# A nanobody interface with enhancer of rudimentary homolog

The target was enhancer of rudimentary homolog, a small, highly conserved protein. Its site centred on a helical surface where aromatic and charged side chains lay together, beside a β-sheet. Every structure and every effect on binding described here was predicted by computation, not measured.

Target sequence: MIRIQKLTAVAEFGAMSHTILLIQTTKRPEGRTYADYKSVNECMEGVCKIMNPNSPSIKYDISQLFDFINDLADLSCLVYRADTQTYQPYKKDWIKEKIYMLLHRQAQQADK

Starting nanobody: QVQLVESGGALVQPGGSLRLSCAASGFTFSYYVMRWYRQAPGKEREWVAYIFPGGIDMSYEDSVKGRFTISRDDARNTVYLQMNSLKPEDTAVYYCAKRDEESDEENAFSWGQGTQVTVSS

Predicted structure:
Amino acid sequence: MIRIQKLTAVAEFGAMSHTILLIQTTKRPEGRTYADYKSVNECMEGVCKIMNPNSPSIKYDISQLFDFINDLADLSCLVYRADTQTYQPYKKDWIKEKIYMLLHRQAQQADK
Amino acid sequence: QVQLVESGGALVQPGGSLRLSCAASGFTFSYYVMRWYRQAPGKEREWVAYIFPGGIDMSYEDSVKGRFTISRDDARNTVYLQMNSLKPEDTAVYYCAKRDEESDEENAFSWGQGTQVTVSS
């Protein structure tokens, strides 16, 4: 008899979804750039690396990361939805929330 | 299942103060941004404030900045809204919310039933 483990359902939204990150560092339009990723999680990692592009490991206060993000003129992403064949937009507060959740889970796994 | 229960709403005079509470259960509270929204009669529900776990980031709608303070107690699974210098335009049902983590095109917040705040002379 196979026992079904109780798993806390962790949202896997965007785990295999093409994701386009849109960044504007200042109010000037010349500061606009984009990058694309194979998943939402890779996109969130990409945002973290923009703050510390030269660091081989990300050891920082999340408050510093959020100060960096809050200072951006714009930050958003477009996540591909296979069921509708469209890209769904998400803005700065959602991105911060997603990053927090991912980093918190990484810290939990490292402690245990 | 996710449950959010707001309390503390009352009738107060302009210039008065109230503290709202939202007790949360059914999810790992320390993972989630908690939010307050409000809905005045005949209007759409509008965002008021949010707070990240551990209180590391907070933001407010412009009309409440300096008057309202959001806070949380992660050990008690509770988020608060301290409302000072209340004005008649603050009259609304106040809701706490968290984002539904399960992905769907129509990502929705989980909501409480709300608590009525009335500011009247």
């Amino acid at each position: 008899m196979i026992r079904i483990q109780k798993l806390t359902a962790v949202a896997e939204f965007g785990a295999m979804s093409h994701t386009i990150l849109l960044i504007q560092t200042t109010k000037r339009p010349e500061g606009r750039t984009y990058a694309d990723y194979k998943s939402v999680n890779e996109c969130m990692e990409g945002v973290c690396k923009i703050m510390n592009p030269n660091s081989p490991s990300i050891k920082y206060d999340i408050s510093q990361l959020f100060d960096f993000i809050n200072d951006l003129a714009d930050l958003s992403c477009l996540v591909y939805r296979a069921d509708t064949q469209t890209y769904q937009p998400y803005k700065k507060d959602w991105i911060k929330e997603k990053i927090y959740m991912l980093l918190h889970r990484q810290a939990q796994q490292a402690d245990k | 299942q996710v449950q959010l229960v707001e309390s503390g709403g009352a009738l107060v005079q302009p210039g008065g103060s109230l503290r709202l509470s939202c007790a949360a259960s059914g999810f790992t509270f320390s993972y989630y941004v908690m939010r307050w929204y409000r809905q005045a009669p005949g209007k759409e529900r509008e965002w008021v404030a949010y707070i990240f776990p551990g209180g590391i980031d907070m933001s407010y709608e412009d009309s409440v900045k300096g008057r309202f303070t959001i806070s949380r107690d992660d050990a008690r699974n509770t988020v608060y809204l301290q409302m000072n210098s209340l004005k008649p335009e603050d009259t609304a049902v106040y809701y706490c919310a968290k984002r539904d983590e399960e992905s769907d095109e129509e990502n929705a917040f989980s909501w409480g039933q709300g608590t009525q705040v009335t500011v009247s002379s």

Residues are numbered sequentially along each chain, without an antibody numbering scheme. At the start, the binder's second complementarity-determining loop (CDR2) covered target Ile62, Phe66 and Tyr100, while CDR1 and CDR3 each brought an arginine to target Glu97. Each step was made from the current lead, the best design so far, and compared with it.

## CDR2 and the hydrophobic patch

Ile56→Ala, in CDR2, weakened predicted binding. The isoleucine had rested against target Ile62, Phe66 and Tyr100. The variant could not be placed reliably, but a methyl group was probably too short to cover this nonpolar patch.

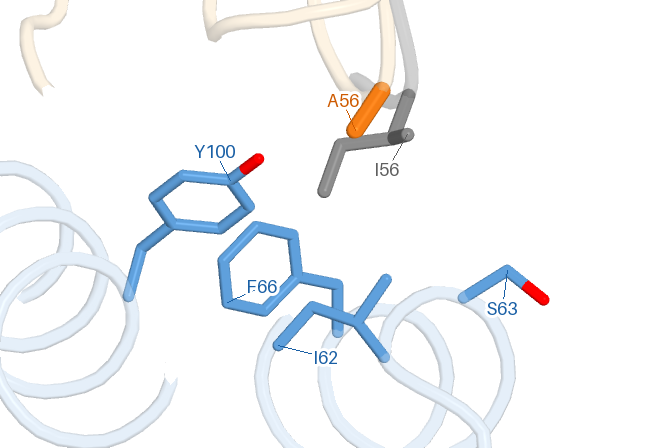
Ile56→Ala beside target Ile62, Phe66 and Tyr100, with the old side chain gray, the new one orange and target residues blue. Dashes in these pictures mark polar contacts in a single prediction; the description keeps to bonds found in a majority of the models.

Pro53→Trp, in the same loop, ranked far lower. Proline had lain against target Tyr100, and no dependable complex emerged with tryptophan. The large ring may have crowded the interface, or the loop may have needed proline's restricted backbone.

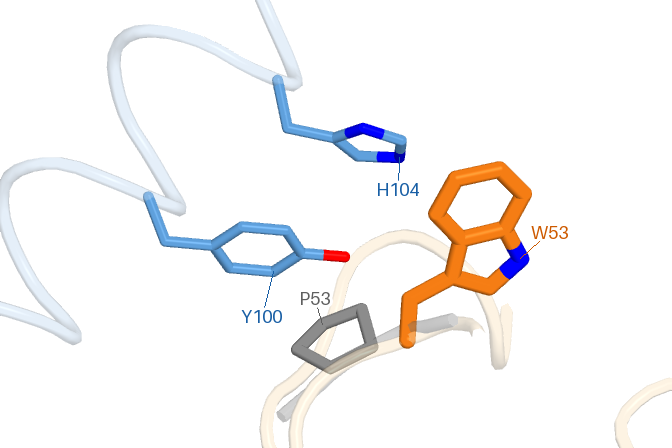
Pro53→Trp with target Tyr100 and His104.

## The polar contacts of CDR1 and CDR3

With Glu102→Asp in CDR3, the ranking was essentially unchanged, and the starting design remained the current lead. Neither acid made a lasting contact with the target, which probably made side-chain length unimportant. Binder Tyr31 lost its contacts with target Gln108 at no evident cost.

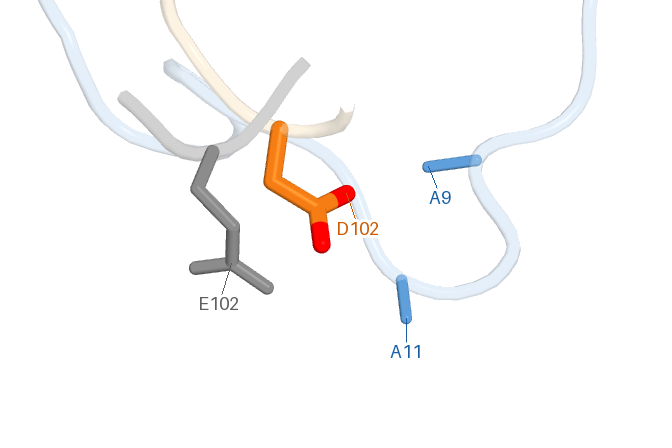
Glu102→Asp with target Ala9 and Ala11.

Arg35→Ala in CDR1, together with Asp104→Glu in CDR3, gave a poorer predicted binder. Arg35 had formed salt bridges with target Asp93 and Glu97, whereas Asp104 had only grazed target Arg81. Losing those bridges was a plausible cause, but the variant's placement was uncertain and the two effects could not be separated.

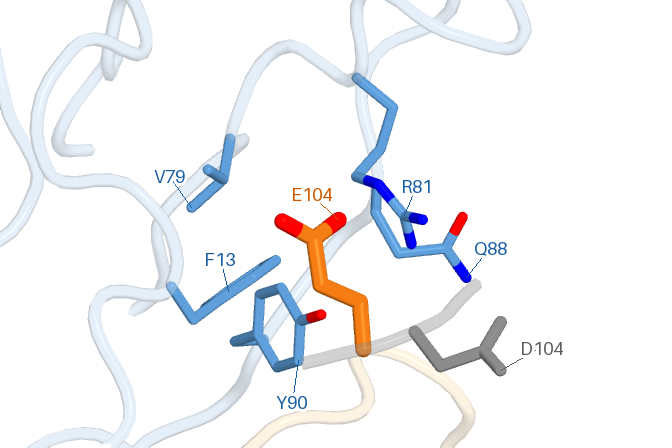
Asp104→Glu, with the variant laid onto the earlier design's pose, near target Phe13, Val79, Arg81 and Tyr90.

Tyr31→Asp, in CDR1, ranked higher and became the current lead. Tyrosine had leaned on target His104 and Gln108 and hydrogen-bonded to the latter; aspartate hydrogen-bonded to His104 instead. In CDR3, Asp104 gained a salt bridge with target Arg81, and Glu106 a hydrogen bond to the backbone of target Lys91. A compact acceptor may have suited this polar end of the helix, although the distant gains could also have contributed.

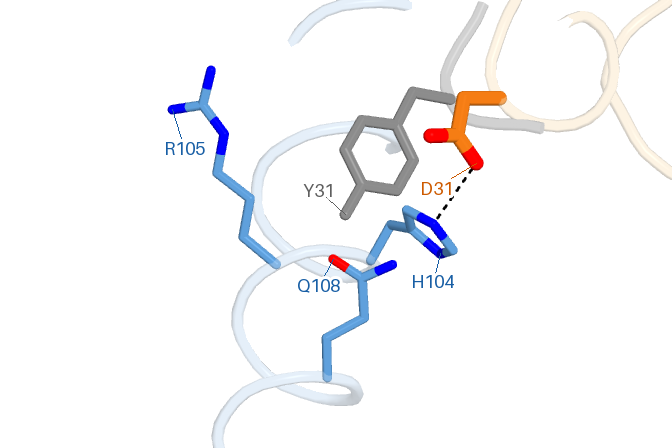
Tyr31→Asp with target His104, Arg105 and Gln108.

## CDR2 around target Lys96

Predicted binding was far weaker after Asp57→Trp. The aspartate had touched target Phe66, hydrogen-bonded to Asn70 and paired with the positive charge of Lys96. The variant had no trustworthy pose, plausibly because a bulky neutral ring could not replace those polar interactions.

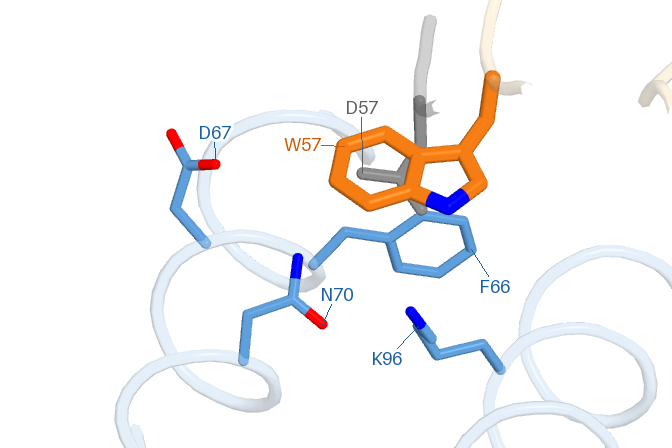
Asp57→Trp among target Phe66, Asp67, Asn70 and Lys96.

Phe52→Met made a far poorer predicted binder. The phenylalanine had nestled among target Phe66, Lys96, Glu97 and Tyr100, and without it the binding geometry was unresolved. Methionine is also hydrophobic, so the flat, rigid shape of the ring probably mattered.

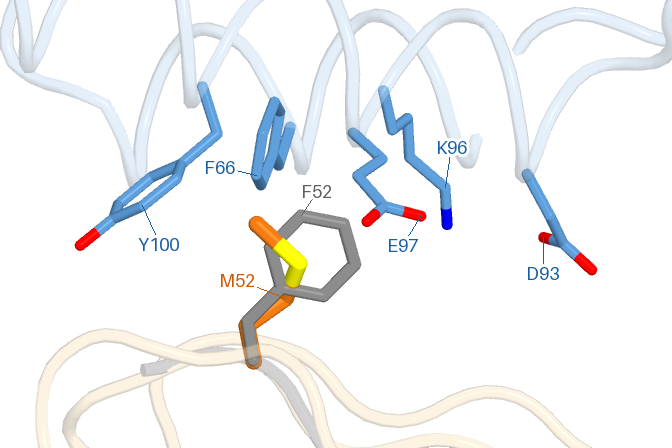
Phe52→Met with target Phe66, Lys96, Glu97 and Tyr100.

Tyr50→Asn ranked about level with the current lead and was not carried forward. Tyrosine had lain against target Asp93 and hydrogen-bonded to Lys96, while asparagine hydrogen-bonded to Asp93. Elsewhere, binder Asp104 lost its bridge to target Arg81, but binder Glu106 no longer sat near the like charge of target Asp93. These changes may have roughly cancelled.

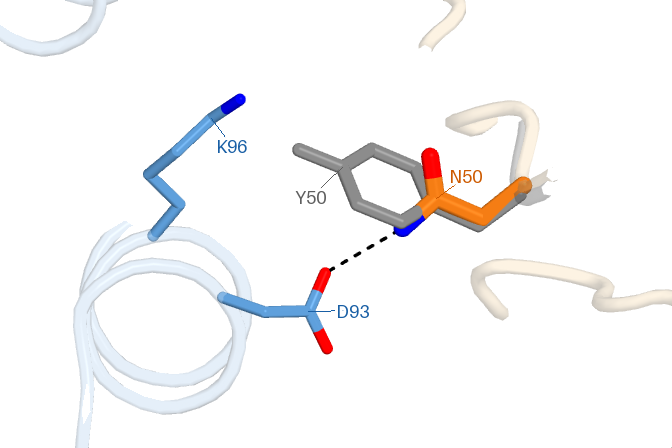
Tyr50→Asn with target Asp93 and Lys96.

At the same position, Tyr50→Trp ranked lower. Tryptophan still touched target Asp93 but lost the hydrogen bond to Lys96, and binder Glu106 lost its bond to the backbone of target Lys91. Taken with the asparagine result, this suggested that a hydrogen bond to either neighbouring target residue mattered more at position 50 than aromatic surface.

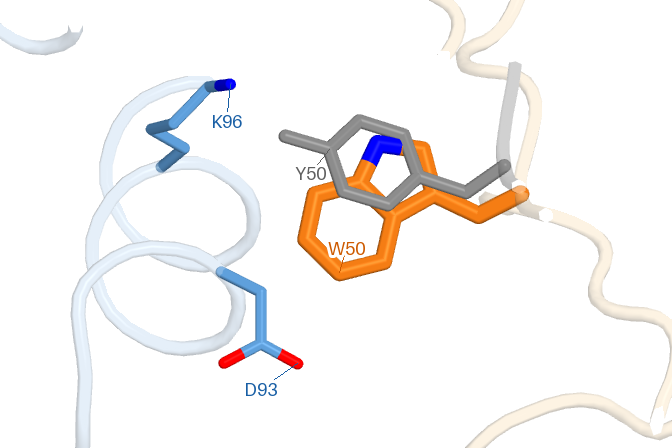
Tyr50→Trp with target Asp93 and Lys96.

Asp57→Gly left predicted binding far weaker. It removed the side chain that had met target Phe66, Asn70 and Lys96, and yielded no convincing complex. Since glycine and tryptophan both fared badly, bulk alone was an unlikely explanation; what they shared was the loss of the carboxylate facing Lys96.

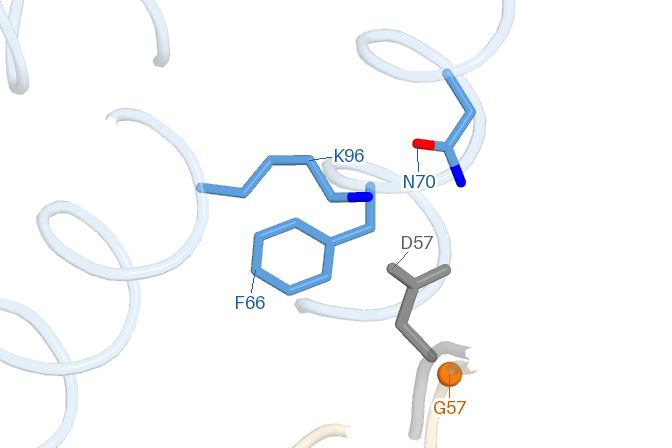
Asp57→Gly, with the variant laid onto the earlier design's pose, beside target Phe66, Asn70 and Lys96.

## The sheet and the adjoining helix

The step combining Arg35→His and Asp104→Trp produced a better predicted binder, and both substitutions joined Asp31 in the current lead. Histidine exchanged the salt bridges to target Asp93 and Glu97 for a hydrogen bond to Glu97. Tryptophan gave up the bridge to target Arg81 and lay across Phe13, Val79 and Arg81, keeping a backbone hydrogen bond to Tyr90; aspartate had packed only against Phe13.

Other contacts shifted too: binder Tyr32 reached target Met101, Asp57 lost its bond to target Asn70, and Glu106 was no longer close to target Asp93. Broader nonpolar burial on the sheet may have helped, but this step isolated neither substitution.

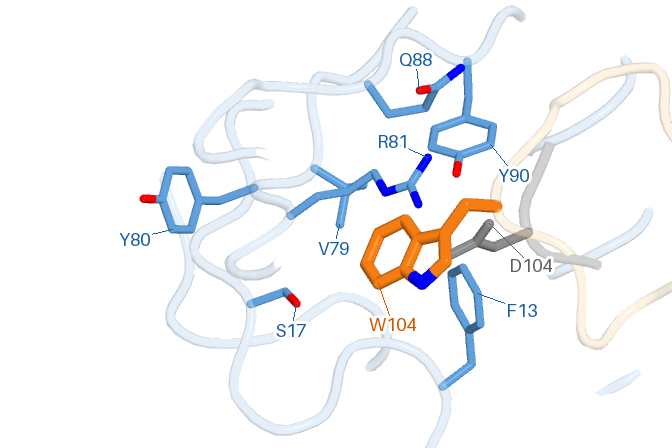
Asp104→Trp with target Phe13, Val79, Arg81 and Tyr90.

Glu106→Arg, a charge reversal in CDR3, ranked lower. Glutamate had fitted against target Tyr90, Lys91 and Trp94 and hydrogen-bonded to the Lys91 backbone. Arginine retained only the Tyr90 contact, probably because its side chain donates hydrogen bonds where an acceptor was needed.

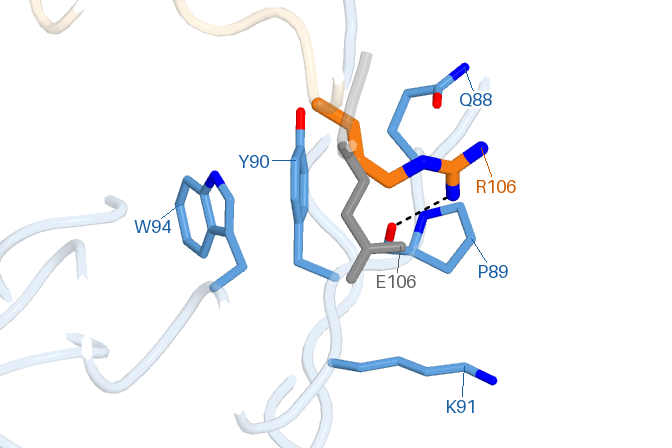
Glu106→Arg with target Tyr90, Lys91 and Trp94.

Pairing Pro53→Ala in CDR2 with Arg99→Leu in CDR3 made predicted binding far weaker. Proline had met target Tyr100, while arginine had lain along target Trp94 and Glu97 and formed a salt bridge with the latter. No reliable pose remained. A loosened loop, a lost charge pair or both could have been responsible.

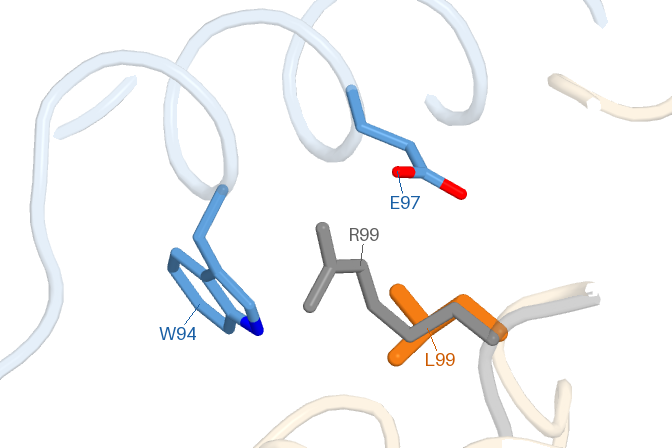
Arg99→Leu, with the variant laid onto the earlier design's pose, near target Trp94 and Glu97.

The CDR3 pair Arg99→Lys and Trp104→Ser ranked below the current lead. Lysine preserved the bridge to target Glu97 but not the contact with Trp94. Serine touched target Ala11 in place of all of tryptophan's partners, and binder Glu106 shifted from target Lys91 and Trp94 toward Phe13 and Tyr90. Reduced packing at either substituted position could have accounted for the drop.

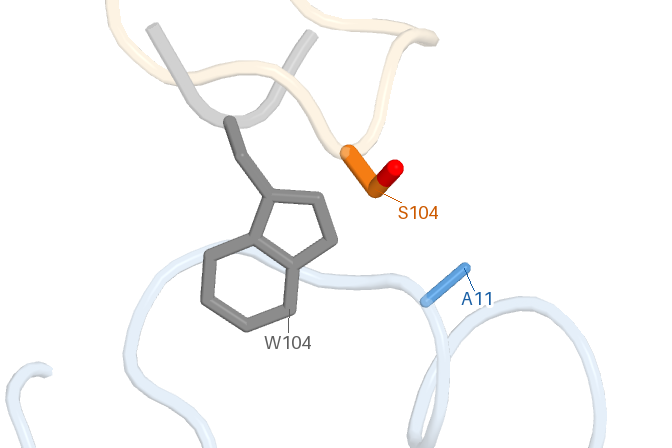
Trp104→Ser near target Ala11, with the old binder laid onto the new pose.

## Aromatic surfaces facing CDR2 and CDR3

Phe52→Tyr strengthened predicted binding and was carried into the current lead. The ring stayed against target Phe66, Glu97 and Tyr100, lost its Lys96 contact and added a hydrogen bond to the Glu97 backbone. The backbone of binder Asp31 also gained a bond to target Tyr100. Unlike methionine, tyrosine apparently preserved the aromatic fit while supplying a useful hydroxyl.

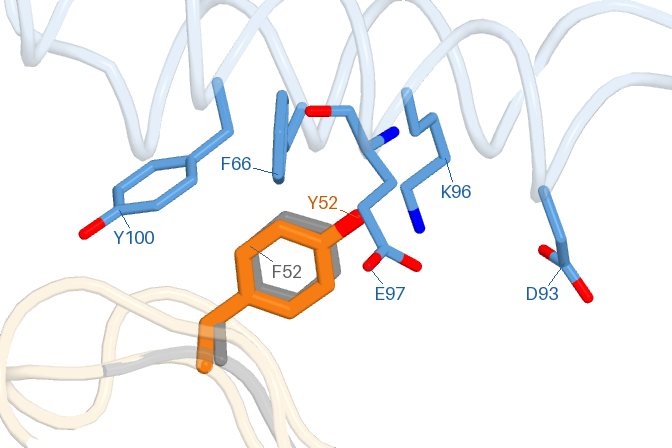
Phe52→Tyr with target Phe66, Lys96, Glu97 and Tyr100.

The Trp104→Glu variant was a poorer predicted binder. Glutamate kept the contact with target Phe13 and the backbone bond to Tyr90, and formed a salt bridge with Arg81. However, packing against Val79 and Arg81 disappeared, as did that of binder Glu106 against target Lys91. This single substitution suggested that covering the sheet was worth more than pairing with its charge.

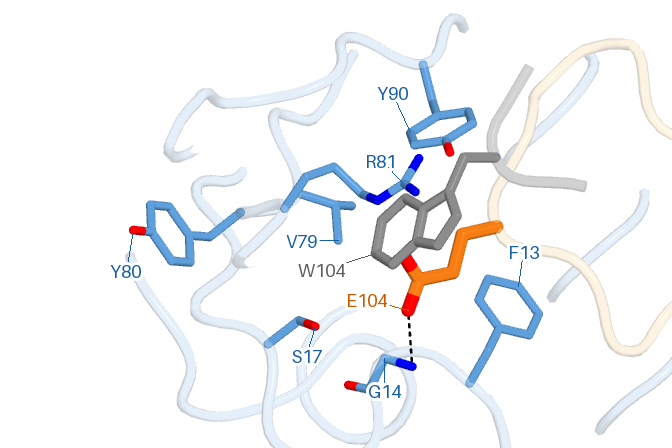
Trp104→Glu with target Phe13, Val79, Arg81 and Tyr90.

Pro53→Leu ranked far lower. Leucine still rested on target Tyr100. Binder Asp31 lost its backbone bond to that residue, yet Asp31 and Tyr32 both gained polar contacts with target Arg105. The contacts did not explain so large a fall. Proline's compact, constrained ring may have been important, which would fit every replacement tried here.

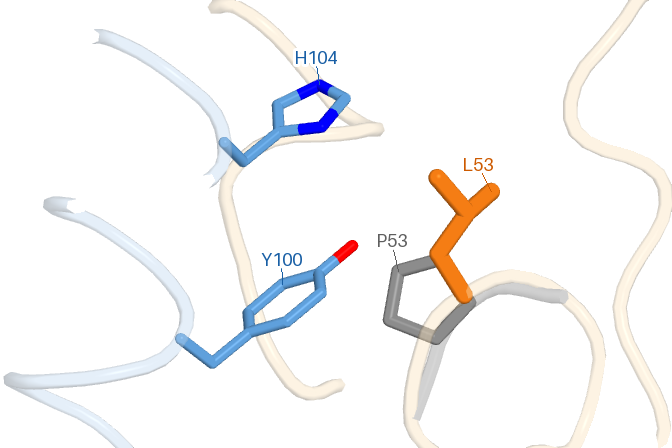
Pro53→Leu with target Tyr100 and His104.

## The whole interface

The best design of the series carried Tyr31→Asp, Arg35→His, Phe52→Tyr and Asp104→Trp. It ranked far higher than the start, and its interface was predicted with moderate confidence.

Final nanobody: QVQLVESGGALVQPGGSLRLSCAASGFTFSDYVMHWYRQAPGKEREWVAYIYPGGIDMSYEDSVKGRFTISRDDARNTVYLQMNSLKPEDTAVYYCAKRDEESWEENAFSWGQGTQVTVSS

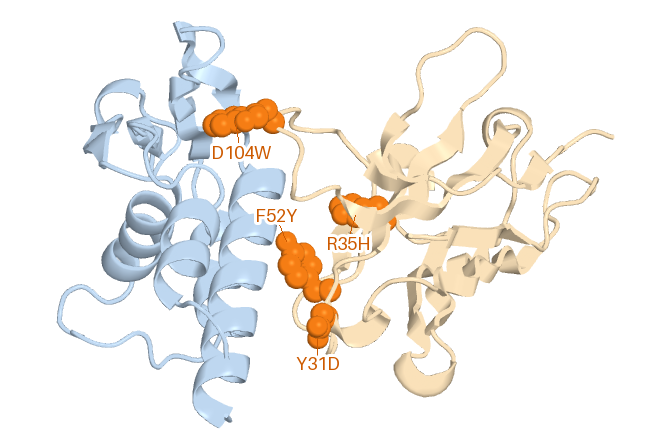
The final complex, with the target pale blue, the binder pale orange and side chains that differ from the start as orange spheres.

On the target's helices, the predictions favored a closely fitted CDR2: an aromatic ring at binder position 52, preferably tyrosine, proline at 53, a substantial hydrophobic side chain at 56, and aspartate at 57 facing target Lys96. In CDR3 they favored tryptophan at 104 over the sheet and glutamate at 106 beside the backbone of target Lys91. Aspartate was preferred to tyrosine at binder position 31. Binder His35 and Arg99 both engaged target Glu97, although the evidence for them came only from paired substitutions.

Binder position 102 tolerated either acid, and position 50 accepted tyrosine or asparagine, but tryptophan less well. The changes to avoid, according to the predictions, were replacing Pro53, removing the ring at 52, trimming Ile56 to alanine, giving up the acids at 57 or 106, and trading the broad packing of Trp104 for a salt bridge.